User: The target is a DAGKc domain-containing protein from the Patescibacteria group.

Target sequence: MHIYIYDSYVNEKRFNSIIARVETRITDLGLNGKIIRLGIMSSLYDSIENELIKGAKTIIAVGNNSLLNQVINSVARLTALNSVNKNIPIGFIPVGNKDNEIADHLGISINEEACDILSARRVQKLDLGLINNYYFLTQATITTEGTTIEIDKNYSIEILEKGEVGVVNLPINVDLPDNIKSNAKDGVLELYIKTKNTKKFLPISTGKPNQSVFSFKKLKITNPKHSVLIDNSIKITTPVNITIANEKINLIVGKNRSF

Starting minibinder: MIRVRGLEISQEGLPDGVRFILLTGALRRIYILPPDMTPDEFREFAREKVREVAGFELSEEELDEVVEEYAREYAEFLRMRRQ

Advisor: All structures and effects here are predicted, and none is measured.

User: Trial 1 is p.Ala26Ile/p.Ile30Tyr/p.Tyr31Leu. Binder Ala26 and Ile30 form backbone hydrogen bonds with target Leu160 and Ser156, and binder Tyr31 rests on target Tyr155. What happens?

Advisor: Computed binding goes down sharply. The variant has no reliable pose, and no single replacement can be blamed. The starting design remains the parent, the best so far.

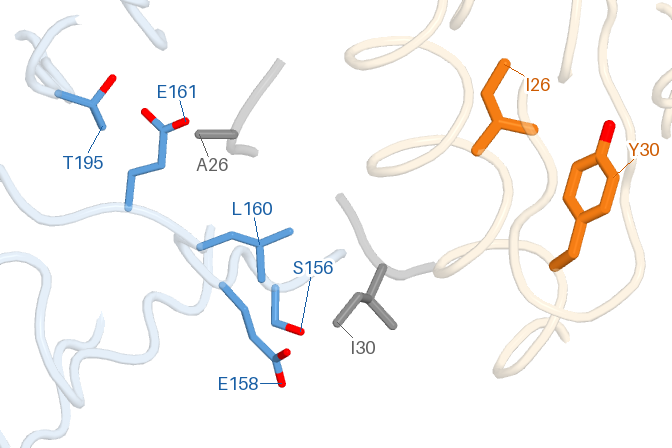
p.Ala26Ile/p.Ile30Tyr overlaid on the parent's pose near target Ser156 and Leu160, with old side chains gray, new ones orange and target residues blue. The close-ups each come from a single predicted structure, whose polar contacts are dashed; the text goes by what most predictions agree on, which may be fewer bonds.

User: Trial 2 is p.Arg28Trp/p.Arg29Gly/p.Ile30Ser. Binder Arg28 makes a salt bridge to target Glu158, which binder Ile30 also touches, while binder Arg29 meets target Tyr155 and Phe214.

Advisor: It ranks far lower than the parent and cannot be placed with confidence. Tryptophan cannot make the salt bridge, and flexible glycine may loosen the binding strand.

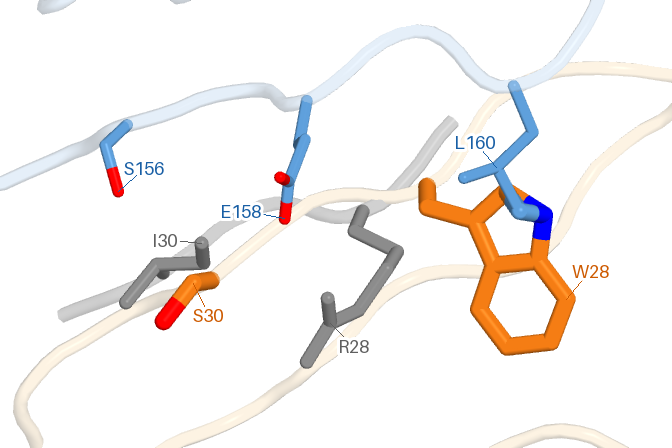
p.Arg28Trp/p.Ile30Ser with target Ser156, Glu158 and Leu160.

User: What about trial 3, p.Leu27Gln/p.Arg28Tyr/p.Ile30Asn? Binder Leu27, on that same strand, lies against target Ile159, Ile193 and Phe214.

Advisor: It is predicted to bind much more weakly. No dependable pose emerges, but polar amides are plausibly poor substitutes for two hydrophobic side chains.

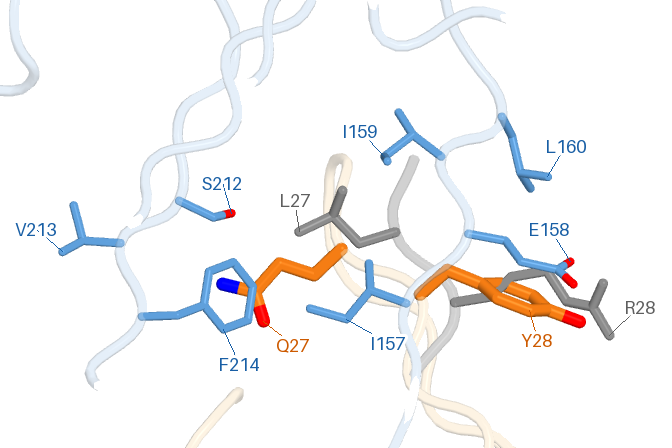
p.Leu27Gln/p.Arg28Tyr overlaid on the parent's pose near target Glu158, Ile159 and Phe214.

User: Trial 4 alters the same three contact positions with p.Leu27Ser/p.Arg28Lys/p.Ile30Trp.

Advisor: This comes out behind in the prediction, with its placement uncertain. Lysine keeps the positive charge, but small, polar serine probably cannot cover the target's hydrophobic patch.

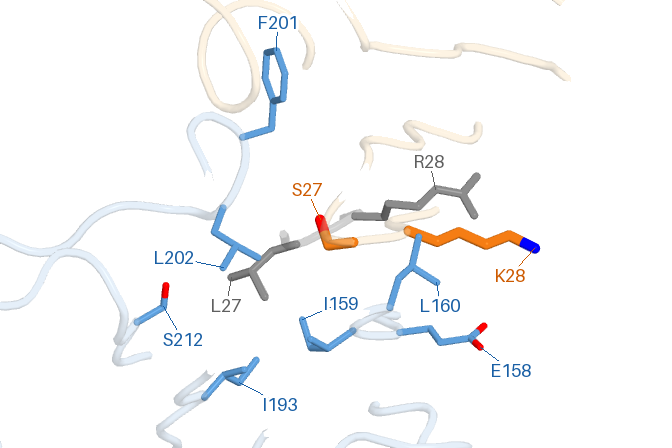
p.Leu27Ser/p.Arg28Lys with target Glu158, Ile159 and Ile193.

User: Trial 5 is p.Ile32Phe. Binder Ile32, farther along the strand, has no steady target contact.

Advisor: The replacement is expected to help, and it joins the parent. Phenylalanine makes no steady contact either, so the contacts do not explain the gain.

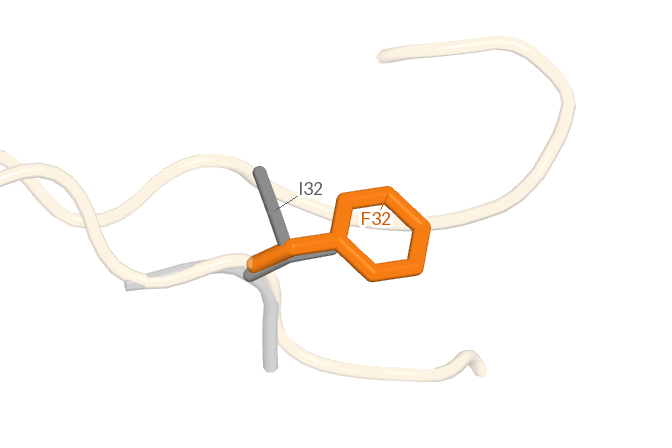
p.Ile32Phe, with no target residue near enough to draw.

User: Trial 6 is p.Ile30Thr. The isoleucine bonds through its backbone to target Ser156 and touches target Glu158.

Advisor: Computed binding is about unchanged, and the parent stays. Threonine keeps the bond but loses the Glu158 contact, while the pose shifts and binder Phe32 gains a backbone bond to target Asn154. Being beta-branched like isoleucine, threonine may support the strand similarly.

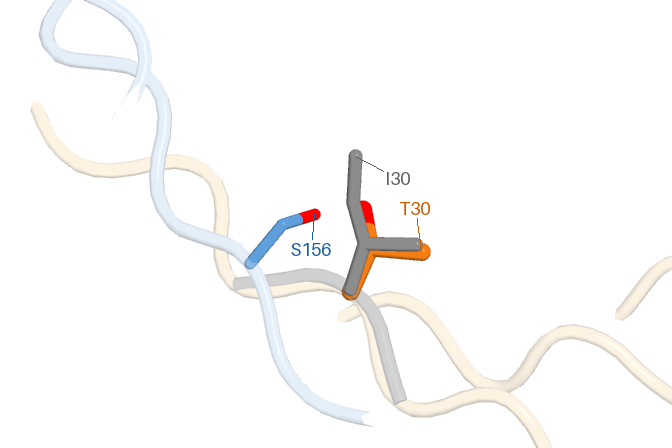
p.Ile30Thr beside target Ser156, with the old binder overlaid on the new pose.

User: Trial 7 is p.Ala26His/p.Ile30Val/p.Tyr31Leu. The old residues touch target Glu161, Glu158 and Tyr155, respectively.

Advisor: These are expected to hurt badly, and the binding arrangement is unresolved. Valine is a mild substitution, so suspicion falls on the bulkier loop residue or the lost aromatic ring, though neither is isolated.

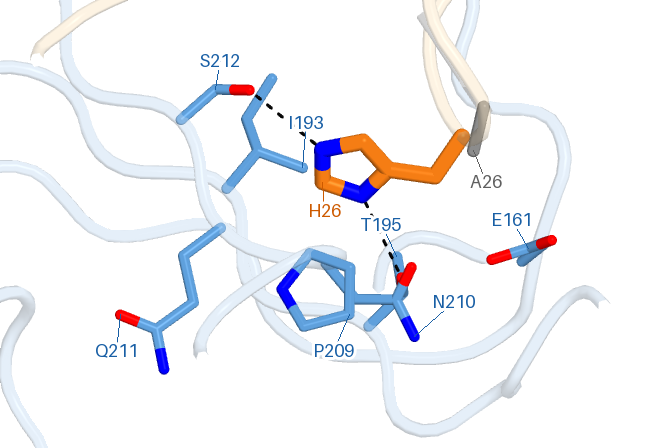
p.Ala26His with target Glu161, Ile193 and Thr195.

User: How does trial 8, p.Ala26Glu/p.Arg28Trp/p.Ile30Leu, fare? These positions pair backbones with target Leu160, Glu158 and Ser156.

Advisor: It falls far behind in the prediction, without a trustworthy pose. Glutamate might be repelled by target Glu161, and the arginine's charge is gone too.

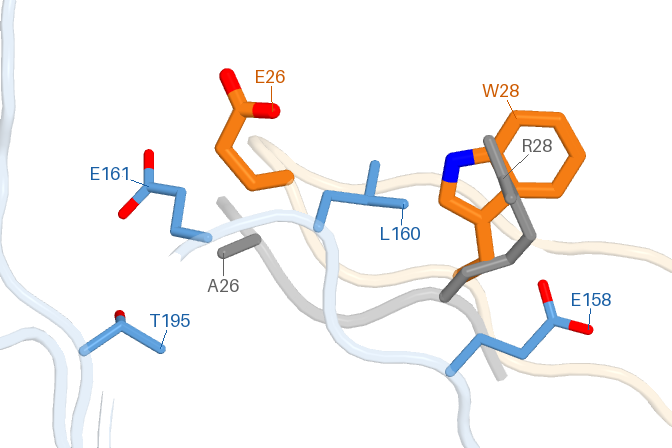
p.Ala26Glu/p.Arg28Trp overlaid on the parent's pose near target Glu158 and Glu161.

User: Trial 9 is p.Arg28Tyr alone. Besides its salt bridge to target Glu158, the arginine leans on target Leu160.

Advisor: The variant ranks lower. Its pose is uncertain, but this single replacement suggests that a positive side chain suits the spot beside the glutamate better than a neutral ring.

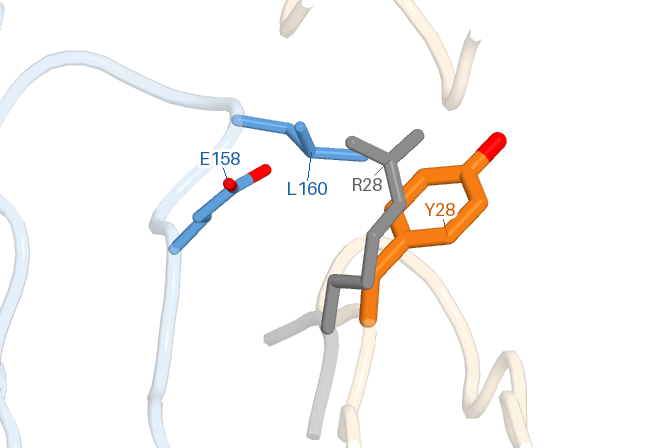
p.Arg28Tyr overlaid on the parent's pose near target Glu158 and Leu160.

User: Trial 10 is p.Gly13Ala/p.Thr24Asp/p.Glu62Ile, in two other strands and a helix. None of the old residues consistently touches the target.

Advisor: Computed binding goes up, and all three carry forward. Binder Asp24 rests against target Phe201 and hydrogen-bonds to its backbone. Binder Arg28 adds packing against target Glu158, and binder Phe32 touches and pairs backbones with target Asn154. Holding the target's loop may contribute, but the credit cannot be divided.

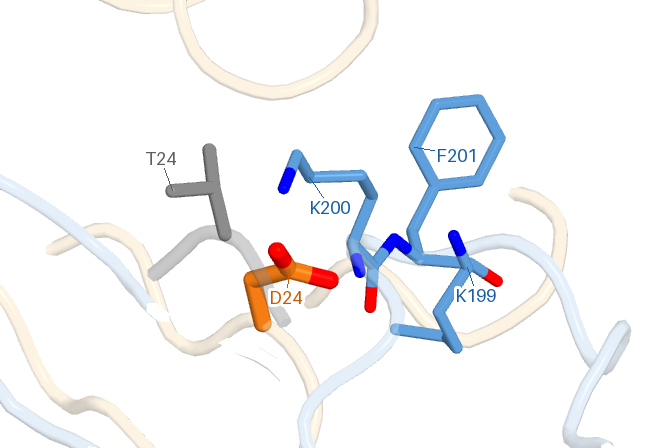
p.Thr24Asp with target Lys199, Lys200 and Phe201.

User: Trial 11, p.Asp24Gln, changes that partner of target Phe201.

Advisor: It ranks about level with the parent, which is retained. Glutamine finds no steady contact, and in a shifted pose binder Leu7 and Glu57 leave target Phe201 and Leu202. The aspartate's hydrogen bond therefore seems dispensable.

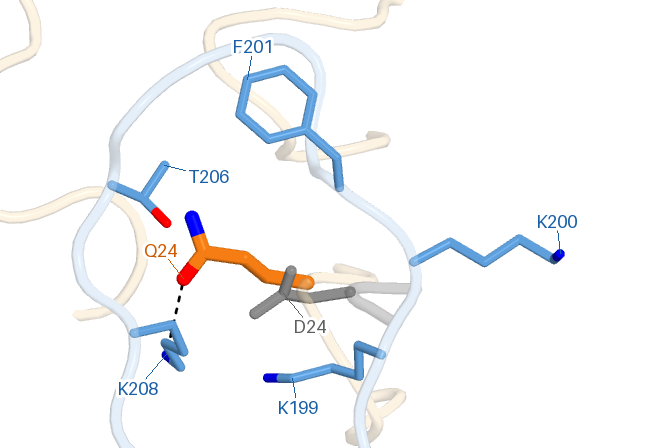
p.Asp24Gln with target Lys199, Lys200 and Phe201.

User: Trial 12 is p.Gly25His/p.Arg29Leu/p.Phe32Tyr. The glycine grazes target Leu160 and Lys200, the arginine meets target Tyr155, and the phenylalanine meets target Asn154.

Advisor: The design is predicted to bind far more weakly. Histidine touches target Lys200, leucine reaches target Ile157 and Phe214 instead of Tyr155, and tyrosine keeps only the backbone bond. Binder Arg28 and Glu57 lose target Leu160 and Leu202. Possibly the binder's loop needs glycine's flexibility.

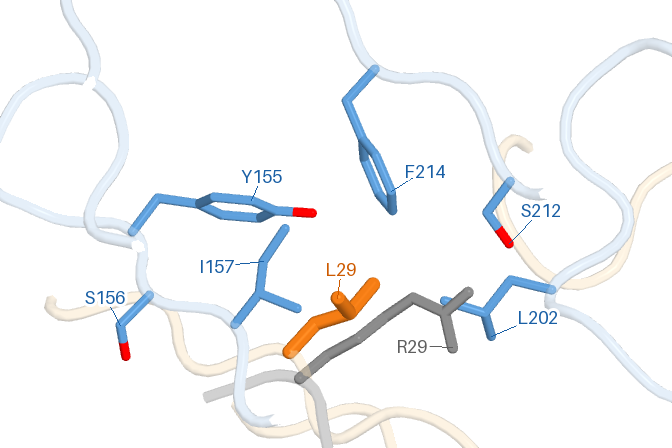
p.Arg29Leu with target Tyr155, Ile157 and Phe214.

User: And trial 13, p.Ala26Leu/p.Phe32Leu/p.Glu57Leu? The alanine contacts target Glu161, the phenylalanine target Asn154, and the glutamate target Phe201 and Leu202.

Advisor: Computed binding holds roughly steady, so the parent stands. Binder Leu26 also reaches target Thr198 and Lys199, and binder Leu27 gains target Ile157. However, binder Leu32 keeps only its backbone bond, binder Leu57 disengages, and binder Arg28 leaves target Leu160. Gains and losses may cancel.

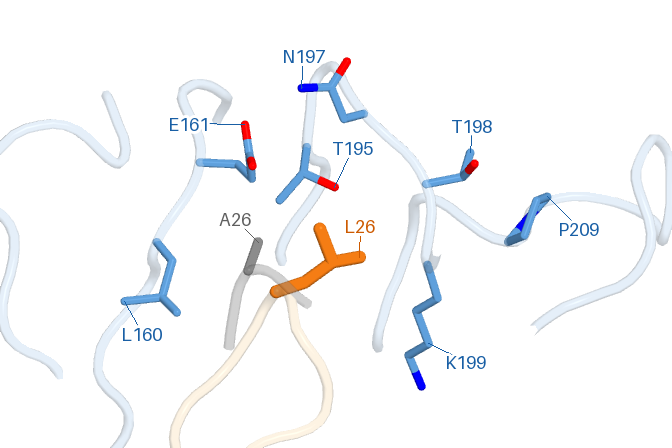
p.Ala26Leu with target Glu161, Thr198 and Lys199.

User: Trial 14 is p.Gly25Tyr/p.Arg29Phe/p.Pro34Asn. The glycine skims target Leu160 and Lys200, the arginine lies on target Tyr155, and the loop proline brushes target Asn154.

Advisor: It ranks much lower, with no convincing pose. Glycine and proline both shape loops, so losing them could distort the approaches to the binding strand.

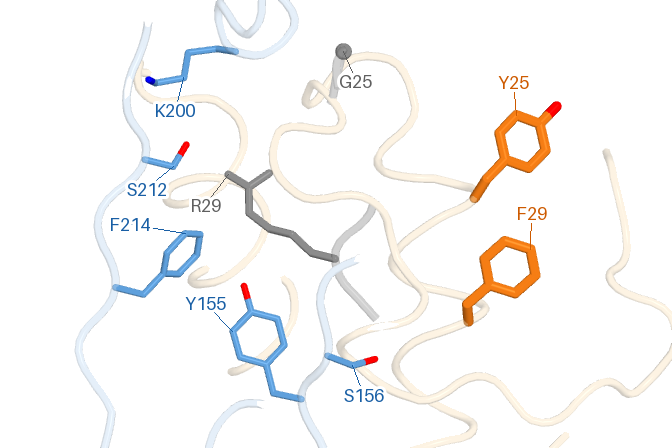
p.Gly25Tyr/p.Arg29Phe overlaid on the parent's pose near target Tyr155, Lys200 and Phe214.

User: Trial 15 is p.Asp24Asn/p.Arg29Phe/p.Ile62Glu. The aspartate holds target Phe201, the arginine touches target Tyr155, and the isoleucine has no steady target partner.

Advisor: This is predicted to bind more tightly and becomes the parent. The pose shifts, with binder Phe29 nestled among target Tyr155, Ile157, Pro203, Ile204 and Phe214, and binder Leu27 adding target Ile157, Leu202 and Pro203. Binder Asn24 touches target Phe201 without the hydrogen bond, binder Glu62 stays clear, and binder Leu7, Phe32 and Glu57 lose some packing.

The ring probably fills this hydrophobic hollow better than arginine, though it is never tested alone. It also appears in trial 14, which points toward the loop replacements as the trouble there.

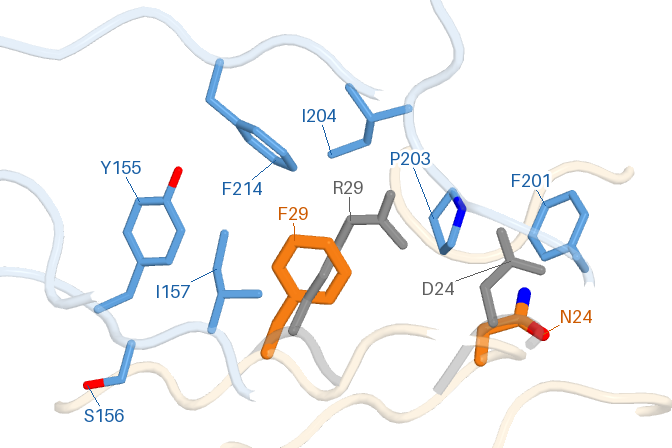
p.Asp24Asn/p.Arg29Phe with target Tyr155, Ile157, Phe201 and Phe214.

User: Trial 16 is p.Leu27Arg/p.Ile30Gln/p.Glu52Leu. The leucine sits among target Ile157, Ile159, Ile193, Leu202 and Pro203, the isoleucine meets target Glu158, and the helix glutamate grazes target Ile204.

Advisor: Computed binding goes down steeply, and no pose is dependable. Putting a charge into that hydrophobic cluster is a likely cause.

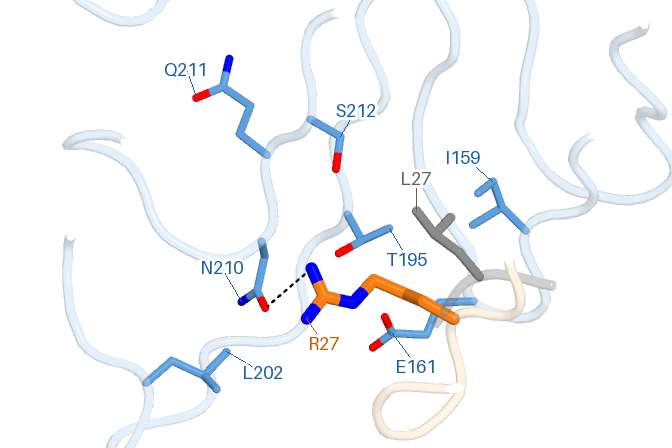
p.Leu27Arg with target Ile159, Glu161 and Leu202.

User: Trial 17 is p.Gly25Tyr/p.Leu27Thr/p.Val53Ile. Alongside that same leucine, it replaces the glycine skimming target Leu160, Lys200 and Phe201, and a helix valine touching target Pro203.

Advisor: It comes out far behind in the prediction. In a shifted pose, tyrosine and threonine make only glancing contacts and isoleucine no steady one. Binder Asn24 loses target Phe201, and binder Phe29 loses target Pro203 and Ile204. A smaller, more polar anchor and a stiffer binder loop may together release the target's loop.

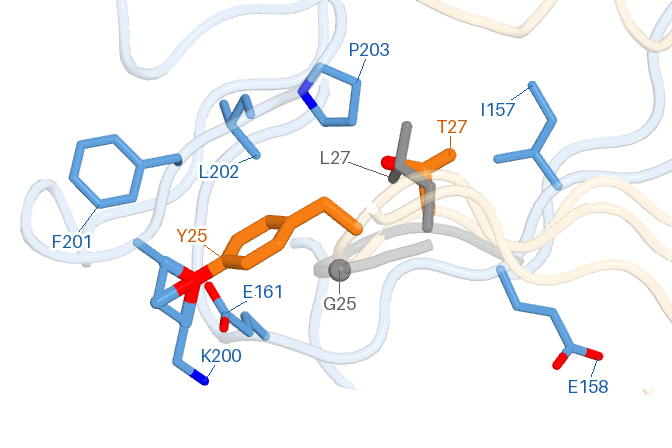
p.Gly25Tyr/p.Leu27Thr with target Ile157, Glu161 and Pro203.

User: Which design is best overall?

Advisor: The one from trial 15, which ranks far higher than the start. It carries p.Gly13Ala/p.Thr24Asn/p.Arg29Phe/p.Ile32Phe, with binder position 62 back at glutamate.

Final sequence: MIRVRGLEISQEALPDGVRFILLNGALRFIYFLPPDMTPDEFREFAREKVREVAGFELSEEELDEVVEEYAREYAEFLRMRRQ

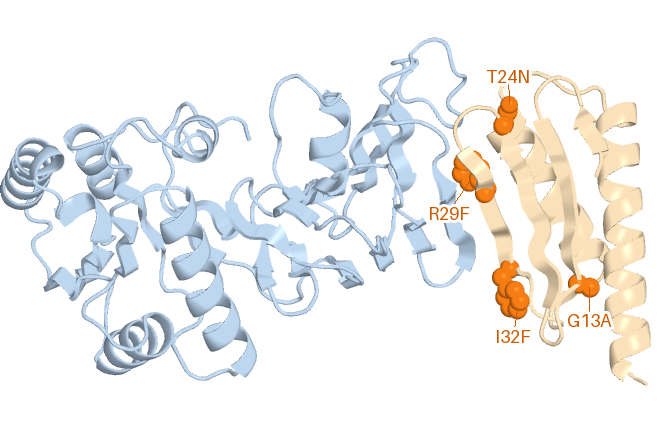
The final complex, with the target pale blue, the binder pale orange and side chains that differ from the start as orange spheres.

User: What does this target want from a binder?

Advisor: The predictions favor backbone pairing of binder positions 26, 28 and 30 with target Leu160, Glu158 and Ser156. Between them, they favor hydrophobic anchors, leucine at 27 and phenylalanine at 29, against the patch around target Ile157 and Pro203. Arginine at binder position 28 complements target Glu158, isoleucine or threonine serves at 30, and the best design keeps tyrosine at 31 against target Tyr155. Phenylalanine is preferred to isoleucine at binder position 32 for unclear reasons, while 24 appears to accept several polar residues.

They disfavor an aromatic ring at binder position 28. Judging only from combined replacements, they also disfavor polar or charged residues at 27, large side chains replacing glycine at 25, and leucine at 31.